# Minibinder variants against a bacterial chemoreceptor zinc-binding domain-containing protein

A loop leucine, flanked by an aspartate and an arginine, marked one end of an otherwise largely helical site on the target, a bacterial chemoreceptor zinc-binding domain-containing protein. All structures were computed, and every statement about binding came from a prediction of the interface, not from measurement.

Target sequence: MDAREINKAMAAHGVWKVRLREAIESGQSEYQPQVVARDRECEFGKWLHSIPAGERPPEFWNKVQELHVCFHQEAGRILSLALSGEQEEALSLVGDLRGRFVTTSIELTNVLQAWKQVST

Starting minibinder, 84 residues: SPVTEKELEEILAKAFRIARKMKGEDQEQFIFSLSLILLDNPEAWKEALEINERAAEVIGKKSKKDKKELEKIIARFKRYVKHR

Predicted complex (target, then binder):
Amino acid sequence: MDAREINKAMAAHGVWKVRLREAIESGQSEYQPQVVARDRECEFGKWLHSIPAGERPPEFWNKVQELHVCFHQEAGRILSLALSGEQEEALSLVGDLRGRFVTTSIELTNVLQAWKQVST
Amino acid sequence: SPVTEKELEEILAKAFRIARKMKGEDQEQFIFSLSLILLDNPEAWKEALEINERAAEVIGKKSKKDKKELEKIIARFKRYVKHR
Repeated sequence: MDAREINKAMAAHGVWKVRLREAIESGQSEYQPQVVARDRECEFGKWLHSIPAGERPPEFWNKVQELHVCFHQEAGRILSLALSGEQEEALSLVGDLRGRFVTTSIELTNVLQAWKQVST
Repeated sequence: SPVTEKELEEILAKAFRIARKMKGEDQEQFIFSLSLILLDNPEAWKEALEINERAAEVIGKKSKKDKKELEKIIARFKRYVKHR
């Protein structure tokens, strides 16, 4: 496992937090909510599913896959709200430390960091 | 005194506004550090604060105002992790 791939994944998903906040502020985005929701179409999703089933460490791969799906679903939802004029709700969802988006992001980072540490 | 969850949400919102002014790998590293701060992991906090200090130098080349704002944010993150 290349630690650089995990770092790149965390960075790419981190940039989505900036993009969502920009969309909330402006009410506009070059991205479509339904496309953002597609976890398997991002580079990390492609990499994650390219790992042969027999080579997937279940304690990391399964949890990462689950959290990655949830992250993309929540990102698409927040973006949809931002683009439909529901900026106050979108802002609450993107920043709520107890909410689904932020807790998913924290858990995904935590599992990816643990996976990276075991793989080096 | 401990940093409250509401205060942390506000600090992070300010940090993301600064991140928007950065580009490329500098932006990605700074955003990554914000994720590390939220983990329950002291080694992650140490790494995050080191990245934050480098981000302050990077943004400071473009804006002394933004460097000072980020230094205030870093001080708040230090207080947050100190009391965890």

In the starting model, Glu5, Leu8 and Glu9 on the binder's first helix met the target loop around Leu97, while Phe16 and Arg20 lay against target Val18 and its neighbours. The binder's second helix ran from target Ala11 past Lys17 to Ile106, and was followed by Leu39 in a loop. Each design was built on and compared with the parent, meaning the best design up to that point.

1. With E9T and L36M, predicted affinity fell. Binder Glu9 had rested against target Gly95 and Leu97 and hydrogen-bonded to the Leu97 backbone, whereas the shorter threonine reached only Gly95. Met36 also gave up most of the leucine's contact with target Gln113. Either loss could have been responsible.

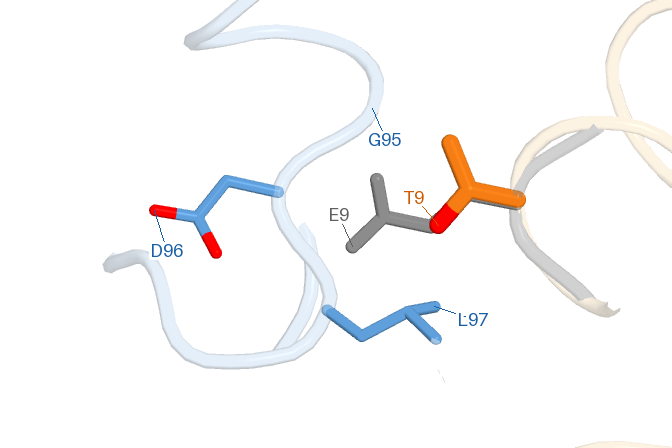
E9T beside target Gly95, Asp96 and Leu97, with the old side chain gray, the new one orange and target residues blue. The close-ups each come from a single predicted structure, whose polar contacts are dashed; some don't hold up in repeat predictions, and the text doesn't count them.

2. The design carrying F16Y, A19L, L38M and L39F ranked far worse. It could not be placed reliably on the target, so its contacts were unknown. The mutations altered two packing sites at once, around target Val18 and Ile106, and crowding was one possible cause.

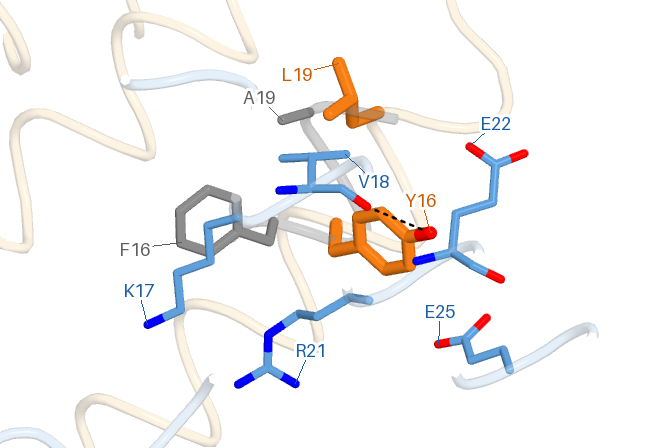
F16Y and A19L with target Lys17, Val18, Arg21, Glu22 and Glu25.

3. E5S, F16N, I31K and L39F were together predicted to be very damaging. No dependable binding geometry emerged. In the parent, Phe16 and Ile31 had both covered target Val18, and polar replacements plausibly suited that nonpolar patch poorly. Serine also lacked the charge that had paired Glu5 with target Arg98.

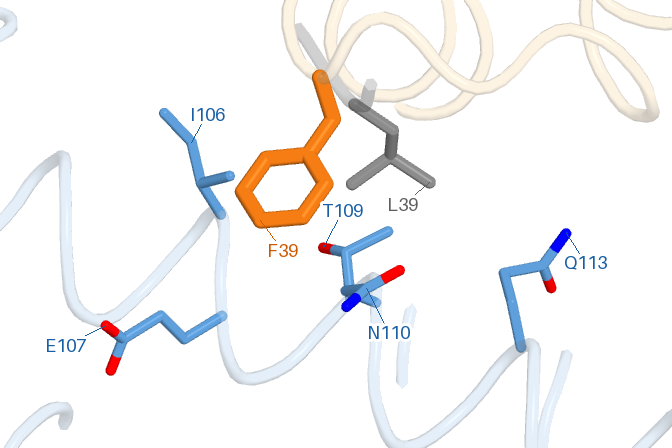
L39F, laid onto the parent's pose, near target Ile106, Thr109 and Asn110.

4. Predicted affinity was much lower with E5D, A13D, R20K and L39S. Binder Leu39 had packed against target Ile106, Thr109 and Asn110, but serine only grazed the last two. Lys20 lost the arginine's contact with target Val18 and its salt bridge to Glu22. The lost contacts probably outweighed the gains, which included a salt bridge from Asp13 to target Arg21.

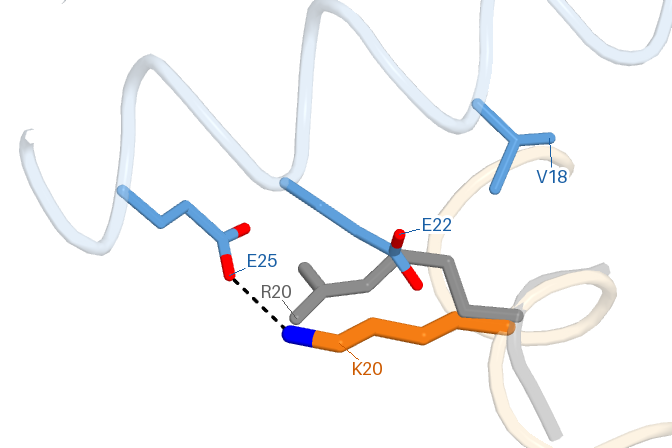
R20K beside target Val18, Glu22 and Glu25.

5. Combining L12E, F32Y, L39M and E47Q made predicted affinity fall sharply. Tyr32 added a hydrogen bond to target Gln113, but Met39 no longer packed against target Ile106, and Glu12 brought a charge near target Leu97 without forming a salt bridge. Either of the latter two changes may have been costly.

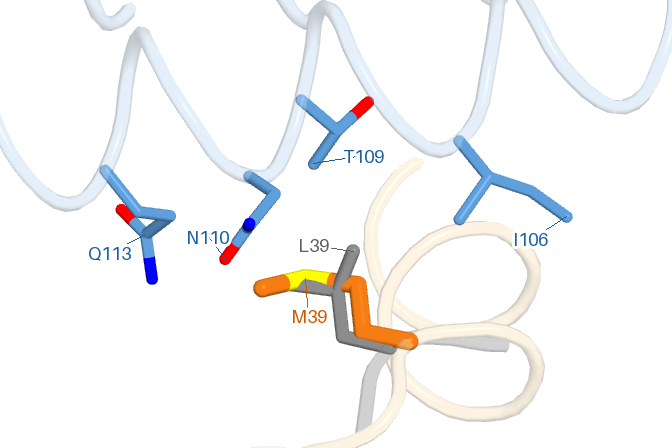
L39M with target Ile106, Thr109, Asn110 and Gln113.

6. The pair A13M and E28L ranked worse than the parent. Leu28 lay on target Ala11 just as the glutamate had, and Met13 lost only a marginal contact with target Arg21. The contacts did not explain the decline.

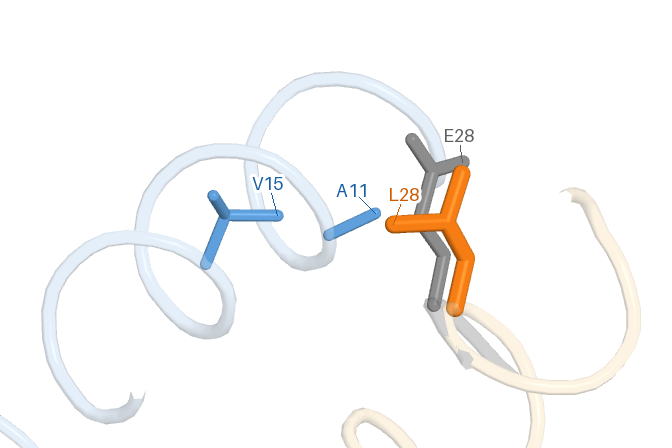
E28L next to target Ala11 and Val15.

7. With F16Y and F32M, predicted affinity rose, and this design became the parent. Tyr16 kept an aromatic ring against target Lys17, Val18 and Arg21, and Met32 stayed on target Met10. With the partners unchanged, the contacts gave no clear reason for the gain, and neither mutation could be credited alone.

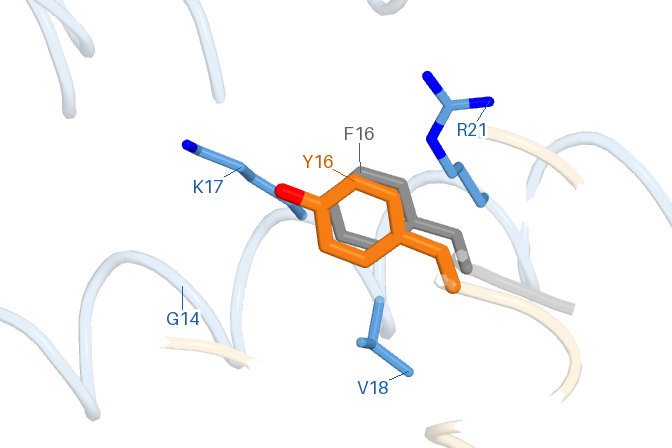
F16Y among target Gly14, Lys17, Val18 and Arg21.

8. E5Y, L8H, A19T and E28D were predicted to be damaging. Tyr5 reached target Val102 but gave up the salt bridge to Arg98, and His8 lost the leucine's packing on target Leu97. The binder shifted, and its Glu9 traded the hydrogen bond to the loop backbone for a salt bridge with target Arg21. A looser hold on the loop was a likely cause.

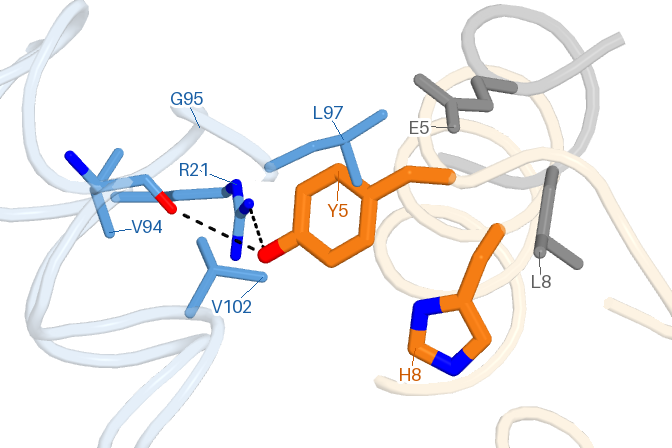
E5Y and L8H near target Gly95, Leu97 and Val102, with the parent laid onto the new pose.

9. The E9D and A19M design ranked far worse. Asp9, one methylene shorter than glutamate, left the target loop and paired with target Arg21. Met19 moved onto target Val18, while binder Ile31 lost its contact there. The new interactions apparently did not compensate for those given up.

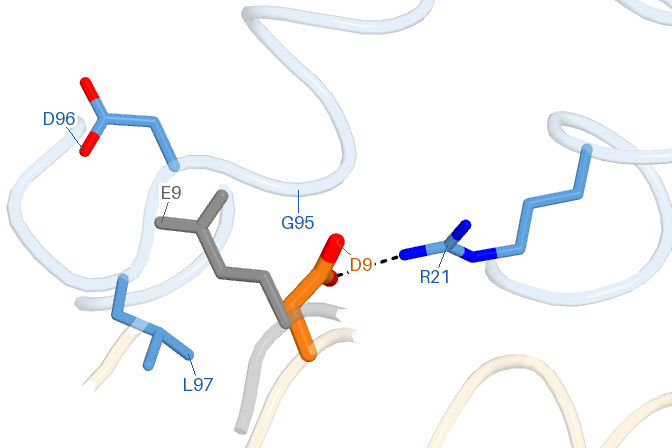
E9D with target Arg21, Gly95, Asp96 and Leu97.

10. Predicted affinity fell steeply with E5Y, R20W, I31W and L38F. No trustworthy complex was obtained. All four mutations introduced aromatic rings, and because binder Ile31 had sat against the target helix at Gly14, Val15 and Val18, a tryptophan there may have lacked room.

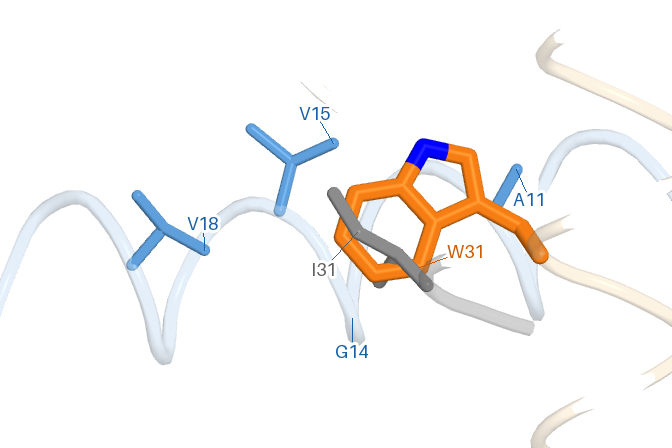
I31W facing target Ala11, Gly14, Val15 and Val18.

11. E5R and R20H were predicted to be tolerated, ranking about level with the parent, and were not kept. Arg5 still packed against target Leu97 and Arg98 despite the like charge, and His20 still covered target Val18 and Glu22. The salt bridges to target Arg98 and Glu25 were both gone, suggesting that packing mattered more than charge at these positions, although a new contact from binder Leu38 to target Leu97 may have compensated.

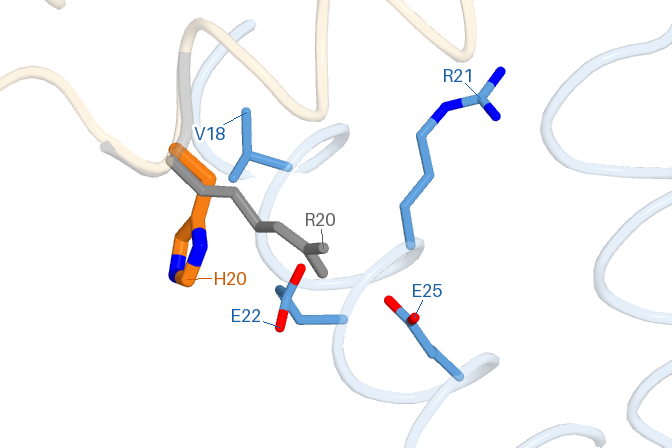
R20H beside target Val18, Arg21, Glu22 and Glu25.

12. With L38P and L39F, predicted affinity was much lower. Pro38 remained on target Ile106, but Phe39 lost that residue and kept only Thr109 and Asn110, as methionine had in design 5. Proline, which lacks a backbone amide hydrogen, may also have disturbed the end of the binder's second helix.

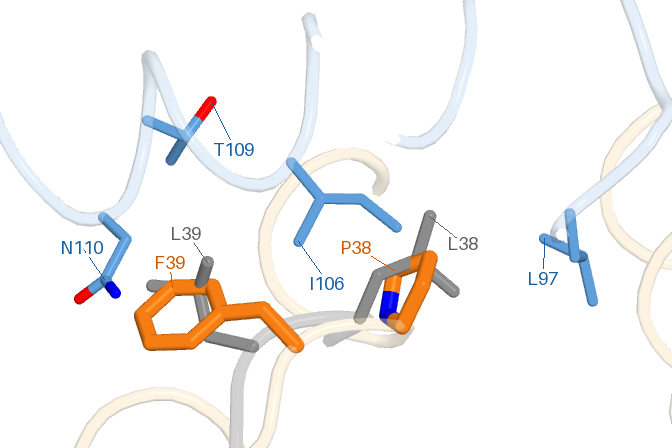
L38P and L39F with target Leu97, Ile106, Thr109 and Asn110.

13. The combination of E9Q, Y16D, R20N and L39H ranked far worse. Its position on the target was too uncertain to assign contacts. The parent's Tyr16, Arg20 and Leu39 had covered target Val18 and Ile106, and the replacements probably offered too little nonpolar surface.

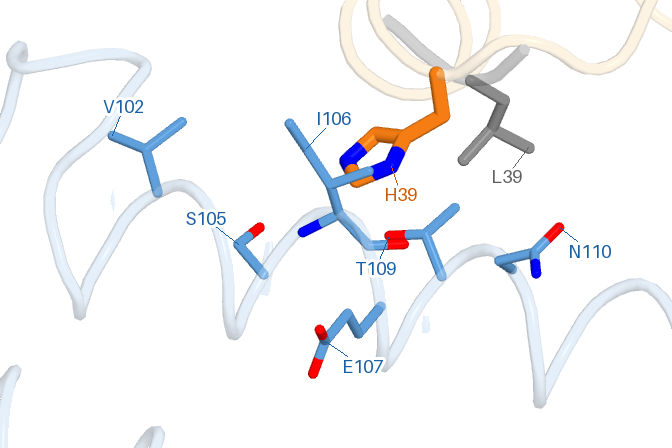
L39H, laid onto the parent's pose, near target Ile106, Thr109 and Asn110.

14. E5D, R20K, E47Q and E69K were predicted to be strongly damaging. Lys20 lost target Val18 and Glu25 and only brushed Glu22. The binder also moved, taking its Glu9 off target Leu97. Gln47 kept the hydrogen bond to target Gln113 and position 69 made no lasting contact, so the losses along the first helix seemed the likelier cause.

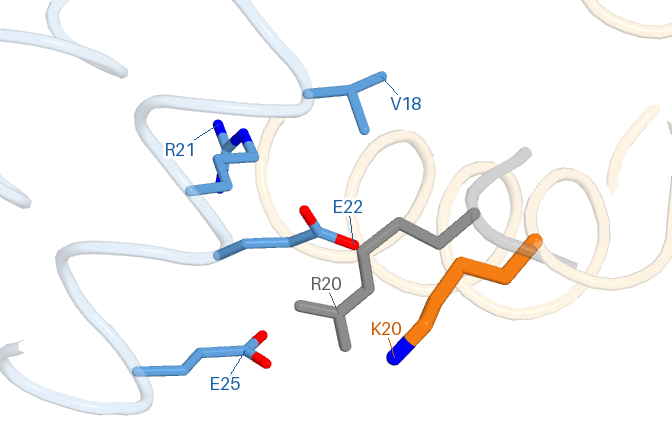
R20K with target Val18, Arg21, Glu22 and Glu25.

15. With A13D, R17K, I31A and S35D, predicted affinity rose greatly, and all four mutations passed into the new parent. Asp35 formed a salt bridge with target Lys17 where serine had made a hydrogen bond, and Asp13 formed another with target Arg21. Ala31 left target Val18 but stayed on Gly14 and Val15, while the binder's own residue 17 lost its salt bridge to target Glu25. Matching the two basic target residues plausibly drove the gain, perhaps helped by a small side chain opposite the glycine. No mutation was isolated, however, and A13D had not rescued design 4.

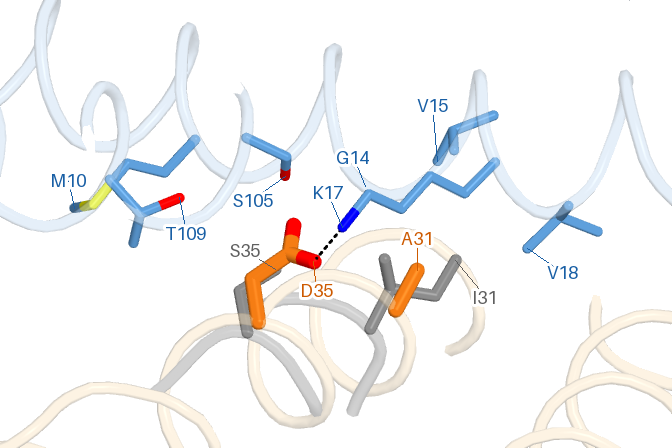
S35D and I31A with target Gly14, Val15, Lys17, Val18 and Thr109.

16. Predicted affinity was lower with L12E and E28I. Ile28 added packing on target Ala11, but Glu12 lost the leucine's faint contact with target Leu97. Elsewhere, binder Arg20 came off target Val18 and binder Glu47 lost its hydrogen bond to Gln113, which may have outweighed the added packing.

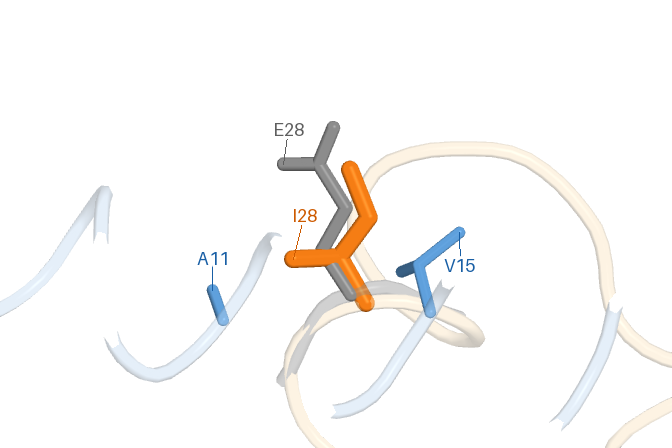
E28I next to target Ala11 and Val15.

17. Y16F and M22F left predicted affinity essentially unchanged, and the parent was retained. Phe16 lay against target Lys17, Val18 and Arg21 as tyrosine had, and binder position 22 made no stable contact in either form. The ring at position 16 therefore appeared to matter more than the hydroxyl.

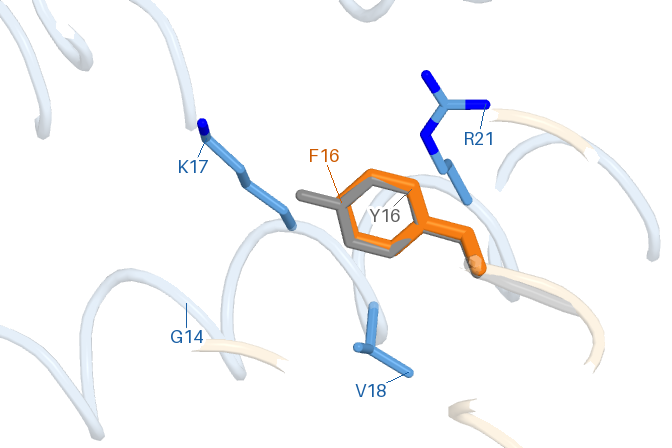
Y16F among target Gly14, Lys17, Val18 and Arg21.

18. The design with E9S, Y16F, R20K and E28Y ranked worse. Ser9 lost the hydrogen bond to the target Leu97 backbone, and Lys20 kept the salt bridge to target Glu25 but again missed Val18. Since Y16F had been tolerated in design 17, these losses were the more probable causes, despite wider packing by Tyr28 on target Ala11, Ala12 and Val15.

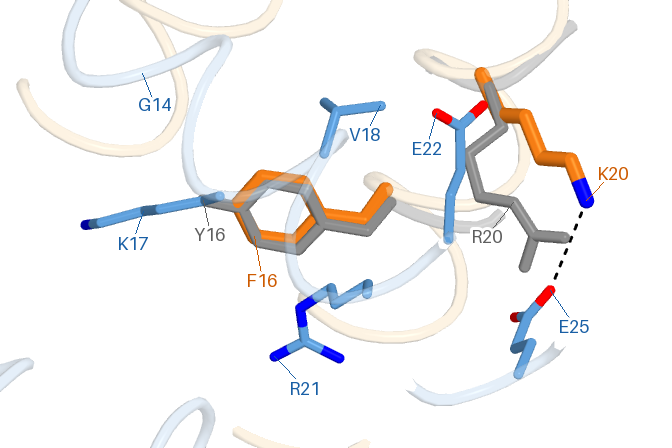
Y16F and R20K with target Lys17, Val18, Arg21, Glu22 and Glu25.

19. Y16K, Q27N, D35S and L36F made predicted affinity fall far below the parent's. No reliable arrangement of the two chains was found. Y16K put a positive charge where the ring had met target Lys17 and Arg21, and D35S removed the acidic partner of that same lysine, so an electrostatic mismatch was a reasonable inference.

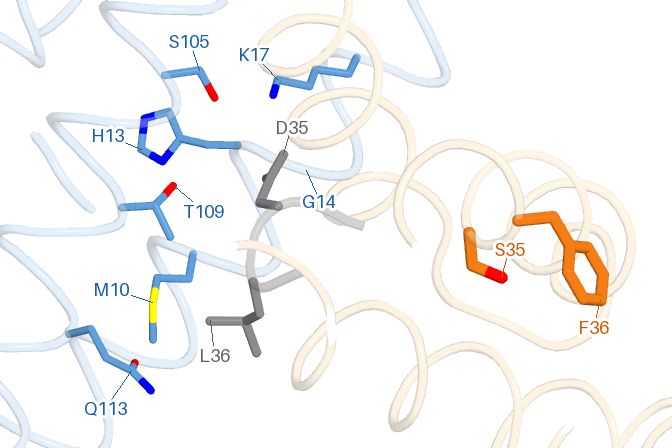
D35S and L36F, laid onto the parent's pose, near target Met10, Lys17, Thr109 and Gln113.

Design 15 was the best overall. It ranked far better than the start, had a confidently predicted interface, and carried F16Y and F32M from design 7 together with A13D, R17K, I31A and S35D.

Final sequence: SPVTEKELEEILDKAYKIARKMKGEDQEQFAMSLDLILLDNPEAWKEALEINERAAEVIGKKSKKDKKELEKIIARFKRYVKHR

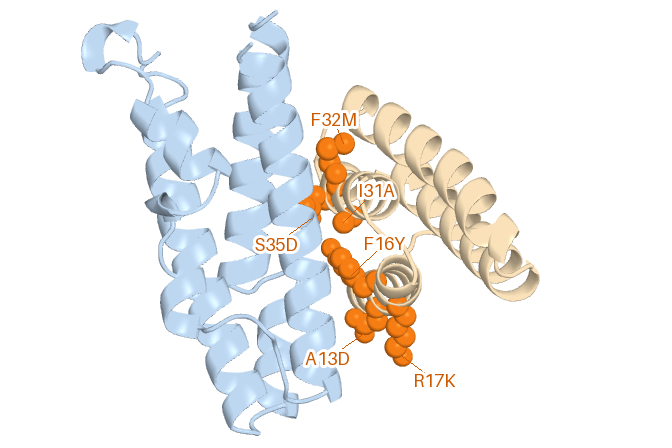
The whole final complex, with the target pale blue, the binder pale orange and side chains that differ from the start as orange spheres.

On the target helix bearing Lys17, Val18 and Arg21, the predictions favored a binder with tyrosine or phenylalanine at position 16 and, as a set, aspartates at 13 and 35 with alanine at 31 opposite target Gly14. Position 20 did best with a side chain that reached target Val18, as arginine and histidine could and lysine did not. At the target loop, the favored binder residues were Leu8 against Leu97 and Glu9, long enough to hydrogen-bond to its backbone, while the charge at position 5 appeared less important. Binder Leu38 and Leu39 covered target Ile106, Met32 lay on target Met10, and Glu47 met target Gln113 and Lys116.

Every design that replaced binder Leu39 ranked far worse, and every design that replaced Glu9 or Glu28 also lost ground. The predictions likewise disfavored nonaromatic polar residues at position 16 and lysine or tryptophan at 31. Because all mutations came in groups, these preferences were patterns across designs and not isolated effects.